# A nanobody against DsrF

The target is the intracellular sulfur oxidation protein DsrF from Oceanospirillales: MASLCILSSHTPYGSTLVRDGIETLLVAASYDLDTALVALGPGILQLLKEQAPDALPGKNTSSMLMALELYGVESVYVCQEDLHEYGLTCEDLLIETKAIARSELAGLLSSFDHVLNF

The starting nanobody, numbered sequentially rather than by an antibody scheme: QVQLQESGGGLEQPGGSLRLSCATSGVTLRFDRIGWYRQAPGKQRELVATFIFGNVIKYADFVEGRFTISRDNAKNTVYLQMNGLRPEDTAVYYCHAEKSSSWSSETNNYWGQGTQVTVSS

The two are predicted to dock like this:
Amino acid sequence: MASLCILSSHTPYGSTLVRDGIETLLVAASYDLDTALVALGPGILQLLKEQAPDALPGKNTSSMLMALELYGVESVYVCQEDLHEYGLTCEDLLIETKAIARSELAGLLSSFDHVLNF
Amino acid sequence: QVQLQESGGGLEQPGGSLRLSCATSGVTLRFDRIGWYRQAPGKQRELVATFIFGNVIKYADFVEGRFTISRDNAKNTVYLQMNGLRPEDTAVYYCHAEKSSSWSSETNNYWGQGTQVTVSS
Repeated sequence: MASLCILSSHTPYGSTLVRDGIETLLVAASYDLDTALVALGPGILQLLKEQAPDALPGKNTSSMLMALELYGVESVYVCQEDLHEYGLTCEDLLIETKAIARSELAGLLSSFDHVLNF
Repeated sequence: QVQLQESGGGLEQPGGSLRLSCATSGVTLRFDRIGWYRQAPGKQRELVATFIFGNVIKYADFVEGRFTISRDNAKNTVYLQMNGLRPEDTAVYYCHAEKSSSWSSETNNYWGQGTQVTVSS
């Protein structure tokens, strides 16, 4: 089974890159690919619990993120150091995530057949 | 179902070498961790070497550069090259793998049956 990681590293504000990445992830998972999302840097902001829903482009992004498990996405990873730089813990996030150390990121990404950056 | 099968153990002289193999079968090789533990008689099972998320490698301190973990993804096999063997390396060596997902609080652990390594004194 082929594996795909969506690497989300861009801010959700002011563009559709983040949404495009999540849509790609859901499509891949719907075809039974082994899939995961990795959020780092500003990409972590898409995962925040809804505090100001009008601040994000496309009000559907939260709904798509909450559907990841249903569509068969295996895991959502967040960079632990980036999360801490925003003053956040995994409990501040909309969905279940796994914090991963920056030192482990390259190994995680290399474990997938394909990585697409959004 | 994931299965791990070790081979390559045996009897060796001090300073000798052995190469252990762990063949994996089942659904995937994309484990969170995969590597080797050992257990000497009367002792607790202890880490020898493991891959973490594909390519990060951790060795136990007692390895002291004598063992090298490697893998061949085309063959679904993880290896432990053991050089400079000492009598204290005598133990059953186990292949171990670990897999989890974001949606479960539990981590799946998989163990092989073990392969005996004996280094004569």

All structures and binding effects here come from computational prediction, not from laboratory measurement.

## The loops around target E74 and G107

What do R30->Y in CDR1 and W103->N in CDR3 do to the starting nanobody?

Result: Predicted affinity falls sharply, so the start remains the template, the best design so far. Binder R30 forms salt bridges with target D34 and E74, while W103 packs against target L68, E69, E74, V76 and E96. The mutant cannot be placed confidently, and losing either the charge or the large ring could be responsible.

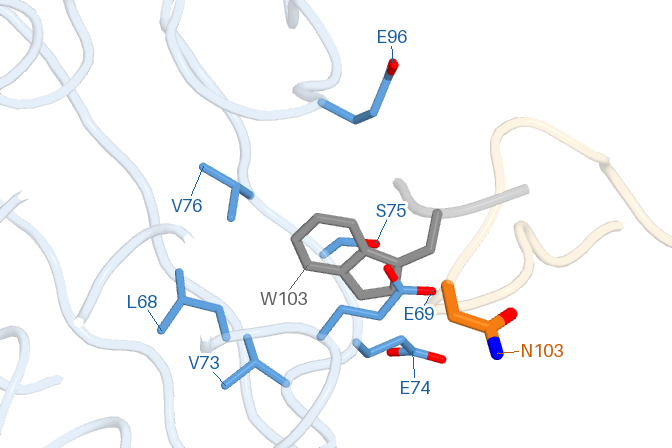
W103->N overlaid on the template's pose near target L68, E69 and E74, with the old side chain gray, the new one orange and target residues blue. Here and below, any dashes link polar atoms that lie close in one sampled model; the text goes by what most predictions agree on, which may be fewer bonds.

How does S101->R in CDR3 fare?

Result: It is predicted to impair binding. The serine rests against target E74, and although arginine could in principle pair with that acid, no reliable pose emerges. Space may matter more than charge here.

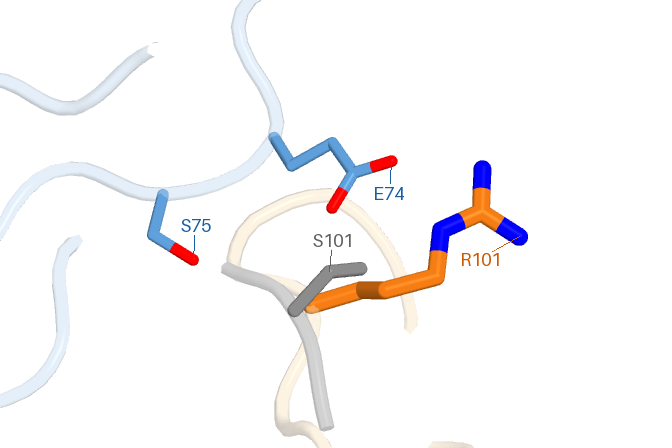
S101->R beside target E74 and S75.

What follows from R30->S with G54->R in CDR2?

Result: The pair is predicted to destabilize the complex greatly, leaving its pose uncertain. Serine cannot reproduce the salt bridges of binder R30, and arginine adds bulk where glycine grazes target G107. Their effects cannot be separated.

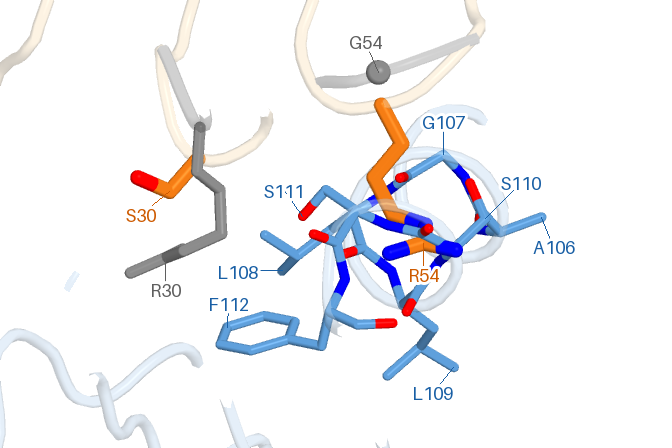
R30->S and G54->R overlaid on the template's pose near target G107, S111 and F112.

What about V56->Y in CDR2?

Result: Predicted affinity falls. The valine has no consistent target contact in this template and the mutant has no dependable pose, so contacts do not explain the decline.

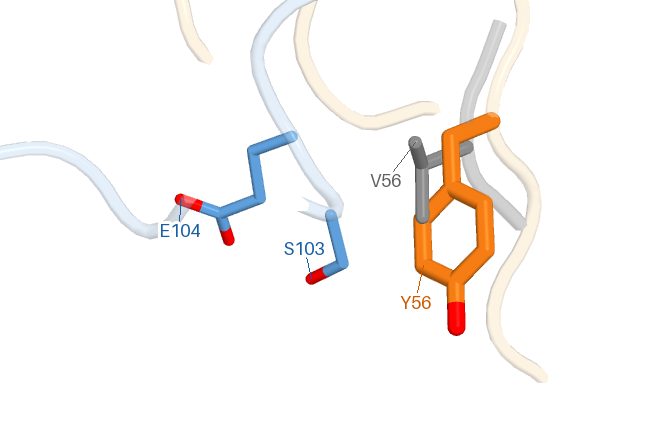
V56->Y near target S103 and E104.

How do N55->I in CDR2 and S100->N in CDR3 affect the interface?

Result: The modelled interface deteriorates badly. In the template, binder N55 hydrogen-bonds to target S110, and binder S100 to target K98. The mutant's placement is unresolved; isoleucine's lack of a polar side chain is one possible cause.

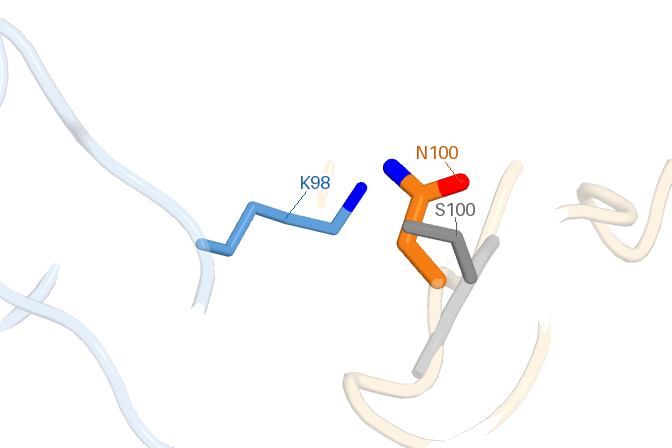
S100->N beside target K98.

What happens with S101->H?

Result: This change is predicted to destabilize the complex. A ring replaces the small serine against target E74, and no convincing pose is found. As with arginine, crowding is a plausible reason.

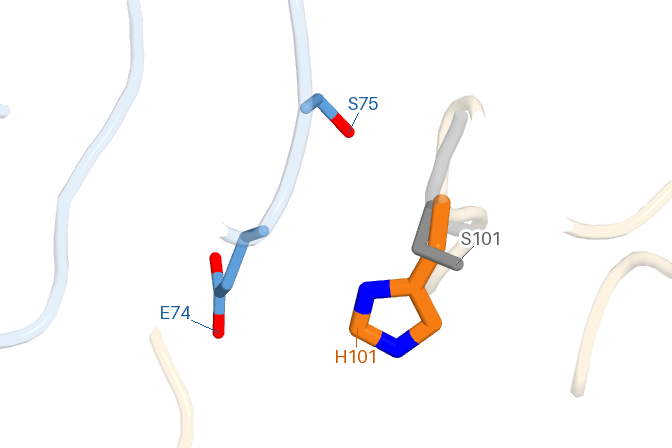
S101->H beside target E74 and S75.

## CDR1 and its neighbouring loops

What does D32->S in CDR1 do?

Result: Predicted affinity rises greatly, and this mutant becomes the template. The aspartate's salt bridge to target K98 disappears, and serine makes no steady contact. Binder R30 gains packing on target S3 and a hydrogen bond to the target S111 backbone, and binder F31 meets target D34, while CDR3 gives up some contacts with target E74 and E96. The loops may settle better without the aspartate.

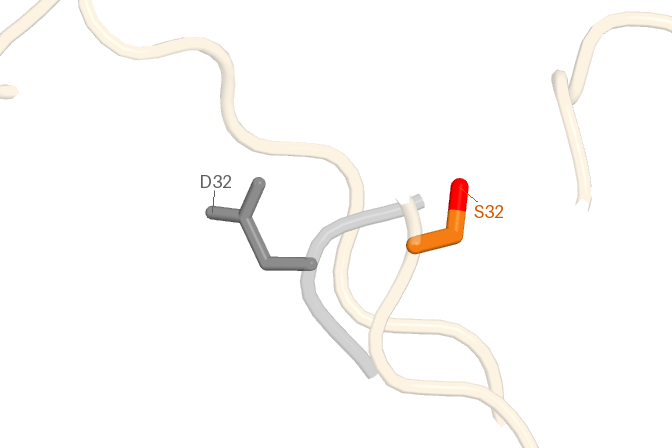
D32->S with the old binder overlaid on the new pose and no target residue close enough to draw.

How do T28->S and R33->E, both in CDR1, fare?

Result: Together they are predicted to improve binding, and both enter the template. The threonine only brushes target D34, and neither the old arginine nor the new residues hold a steady contact. The benefit therefore looks indirect: binder F53 now reaches target K98, and binder S102 trades packing on target S75 for V76 and hydrogen-bonds to the target E96 backbone.

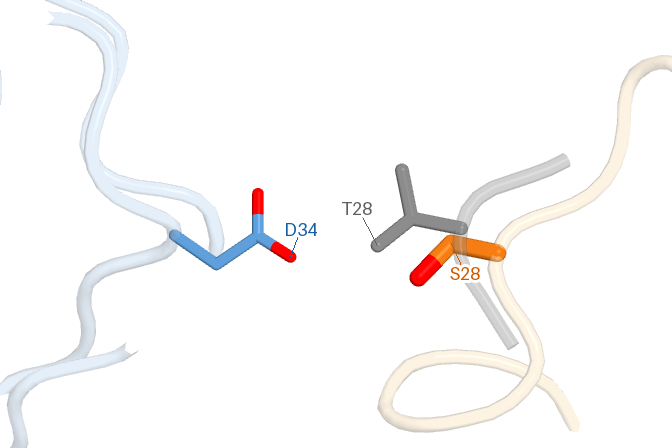
T28->S near target D34.

What comes of F53->Y in CDR2 with S102->P in CDR3?

Result: The modelled interface deteriorates severely, with no trustworthy pose. Binder F53 lies against target K98, I100, E104 and L108, a partly hydrophobic patch that may not welcome a hydroxyl. Binder S102 hydrogen-bonds to target S75, V76 and E96, and proline lacks both its hydroxyl and its backbone NH. Either change could be at fault.

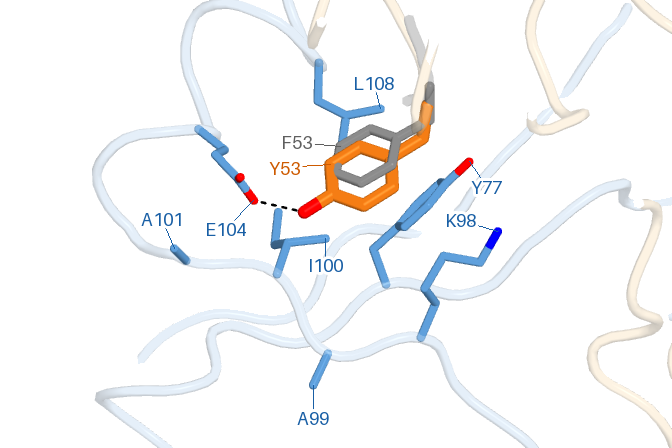
F53->Y among target K98, I100, E104 and L108.

And F31->N in CDR1 with S101->D?

Result: Predicted affinity drops steeply, and the binding position becomes uncertain. Asparagine removes a ring that covers target D34, A36, E74, S75 and F112. Aspartate replaces a serine bonded to the target E74 backbone and may be repelled by that acidic residue.

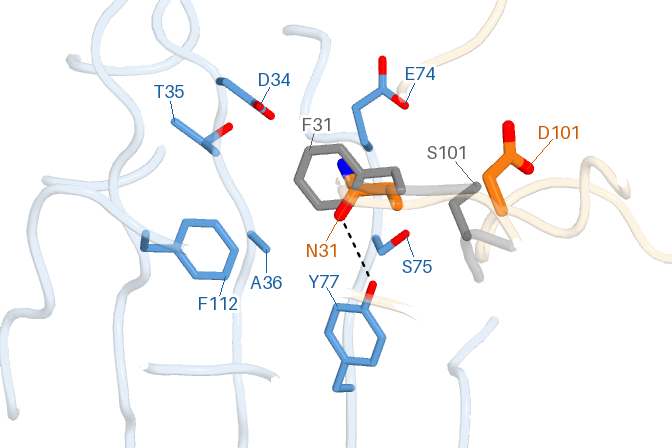
F31->N and S101->D near target A36, E74, S75 and F112.

## CDR3 and CDR2, from target E69 to S111

What is the effect of S100->H?

Result: It is predicted to impair binding. Serine skims target Y77 and K98, and histidine only K98. Binder S102 loses its hydrogen bonds to target S75 and E96 and its packing on T97, suggesting that the larger residue disturbs the loop.

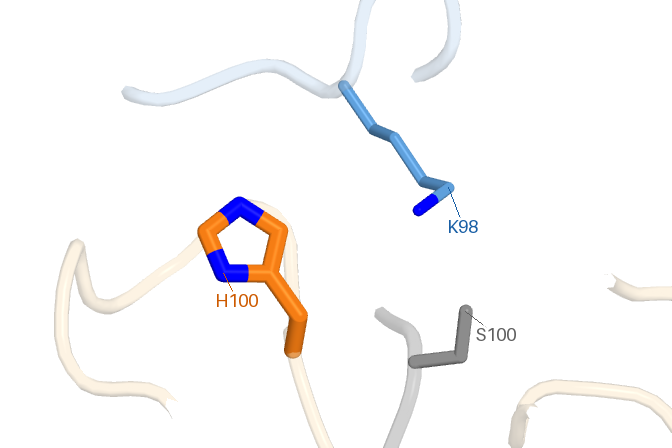
S100->H beside target K98.

What do I52->L in CDR2 and S104->H in CDR3 bring?

Result: They are predicted to stabilize the complex, and both are carried forward. Binder position 52 has no steady target contact before or after, nor does the old S104. Histidine hydrogen-bonds to target E69 and, through its backbone, to target E96. Its longer polar side chain plausibly helps, though neither change is tested alone.

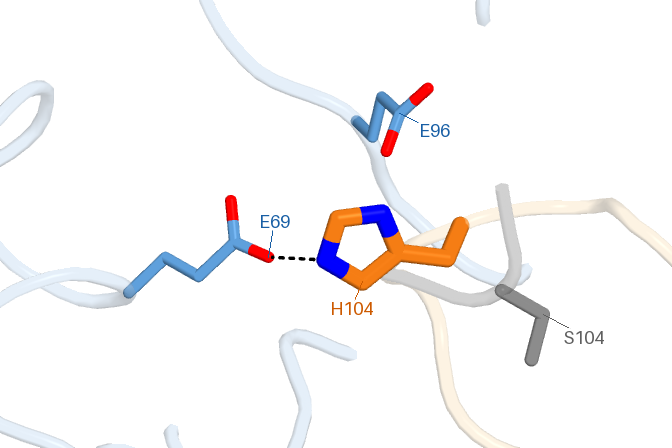
S104->H with target E69 and E96.

How does the template respond to F53->R with N55->S?

Result: Predicted affinity falls a long way, and no pose is credible. Arginine swaps a ring packed on target I100 and L108 for a positive charge near target K98. Serine may be too short to replace binder N55, which now hydrogen-bonds to target G107 and S110 and packs on S111.

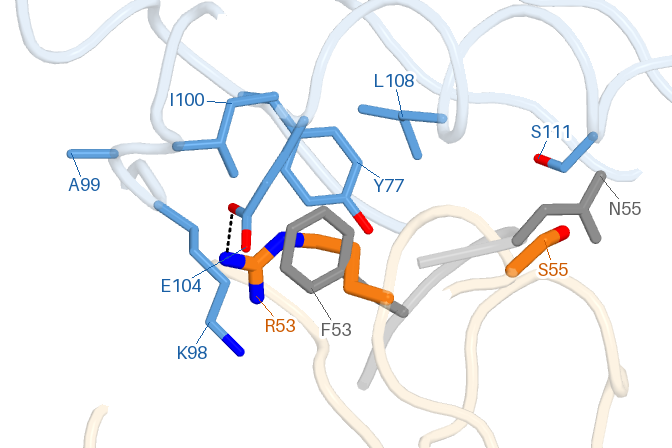
F53->R and N55->S near target K98, I100, L108 and S111.

What about N55->G with V56->I?

Result: The pair is predicted to impair binding severely. Glycine keeps none of the asparagine's contacts with target G107, S110 and S111, and isoleucine loses the packing that valine now has on target E104 and G107. This part of CDR2 appears to leave the helix, and new contacts from binder F53 and S100 to target Y77 do not compensate.

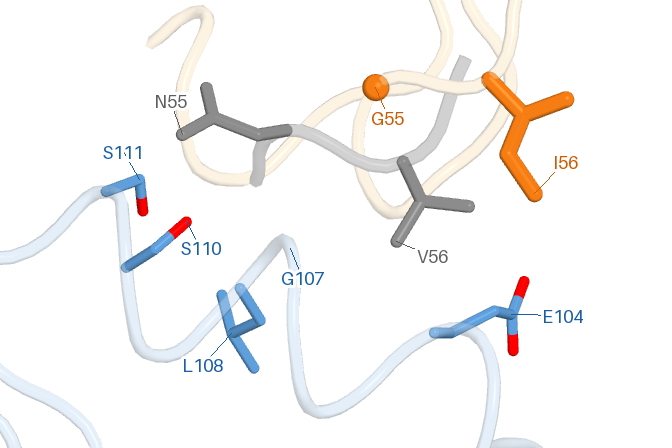
N55->G and V56->I near target E104, G107, S110 and S111.

What happens when N55->Y accompanies S101->L?

Result: These changes are predicted to destabilize the complex strongly, and the mutant has no well-defined placement. Both put bulk where compact polar residues form hydrogen bonds: binder N55 at target G107 and S110, and binder S101 at the target E74 backbone.

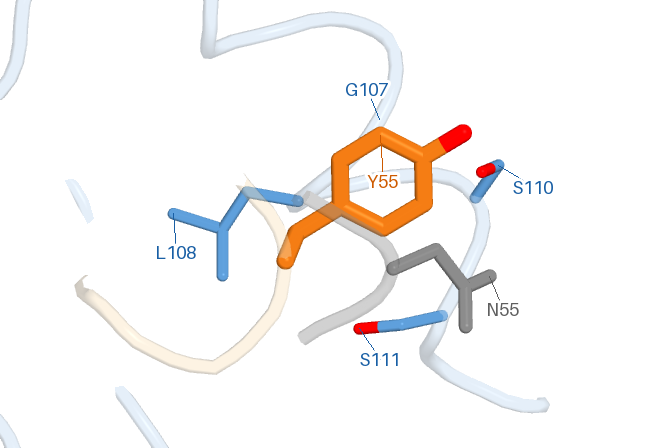
N55->Y near target G107, L108, S110 and S111.

## CDR3 along target E74 to V76

How do S101->T and S102->T fare?

Result: The modelled interface deteriorates. Binder T101 loses the serine's contacts with target E74 and S75. Binder T102 packs on target S75, E96 and T97 but retains none of the serine's hydrogen bonds. Even added methyl groups may be hard to fit here.

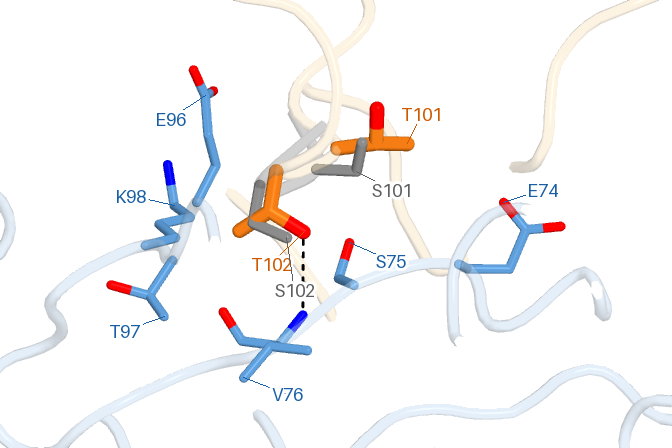
S101->T and S102->T beside target E74, S75, V76 and E96.

What follows from F31->T with S102->Q?

Result: Predicted affinity falls heavily. Threonine loses the ring's packing on target A36, E74, S75, Y77 and F112, and binder R30 and S101 also lose hydrogen bonds. Glutamine still bonds to the backbone of target V76 and E96, so the missing ring is the likelier cause, though it is not isolated.

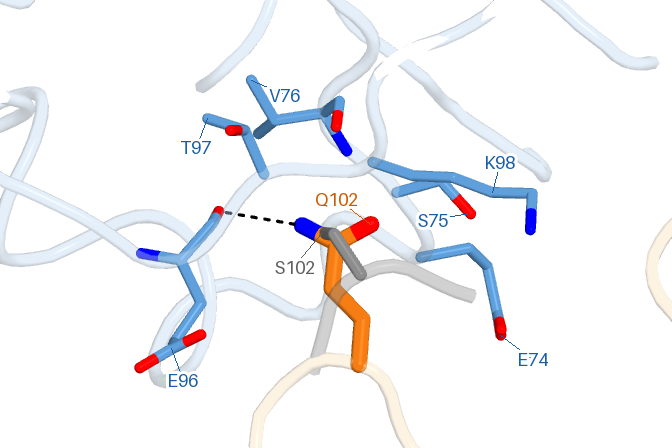
S102->Q near target S75, V76, E96 and T97.

What does W103->K do?

Result: It is predicted to impair binding greatly. Tryptophan spreads across target L68, E69, E74, S75, V76, I95 and E96 and hydrogen-bonds to the backbone of V73 and E74. Lysine merely grazes E69 and E96, and binder R30, S101 and S102 lose hydrogen bonds. A complementary charge seems a poor substitute for the broad ring.

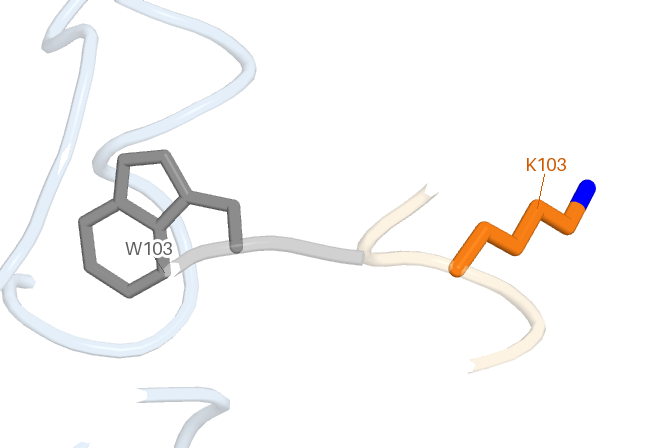
W103->K with the old binder overlaid on the new pose and no target residue close enough to draw.

## What DsrF wants from a binder

The best design carries T28->S, D32->S, R33->E, I52->L and S104->H. It has a confidently modelled interface and is predicted to bind far better than the start.

Its sequence: QVQLQESGGGLEQPGGSLRLSCATSGVSLRFSEIGWYRQAPGKQRELVATFLFGNVIKYADFVEGRFTISRDNAKNTVYLQMNGLRPEDTAVYYCHAEKSSSWHSETNNYWGQGTQVTVSS

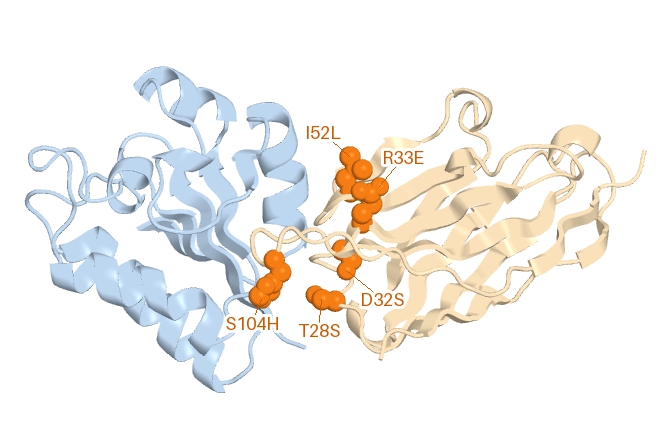
The final complex, with the target pale blue, the binder pale orange and side chains that differ from the start as orange spheres.

The predictions favor aromatic side chains at the main packing sites: binder W103 against target L68, V76 and I95, F31 against target A36, Y77 and F112, and F53 against target I100 and L108. Only the tryptophan is tested by a single change.

Around these, they favor polar residues that fit closely: binder R30 paired with target D34, N55 bonded to target G107 and S110, and H104 reaching target E69, although this evidence comes from paired changes. Small serines suit binder positions 100 to 102, where CDR3 runs along the target's strand and neighbouring loops, and valine is preferred to tyrosine at 56.

Avoid enlarging those serines, giving up the rings, or trusting charge pairing alone. Basic residues at binder positions 101 and 103 lower predicted affinity despite nearby acids, while serine at 32 is strongly favored over an aspartate that forms a salt bridge.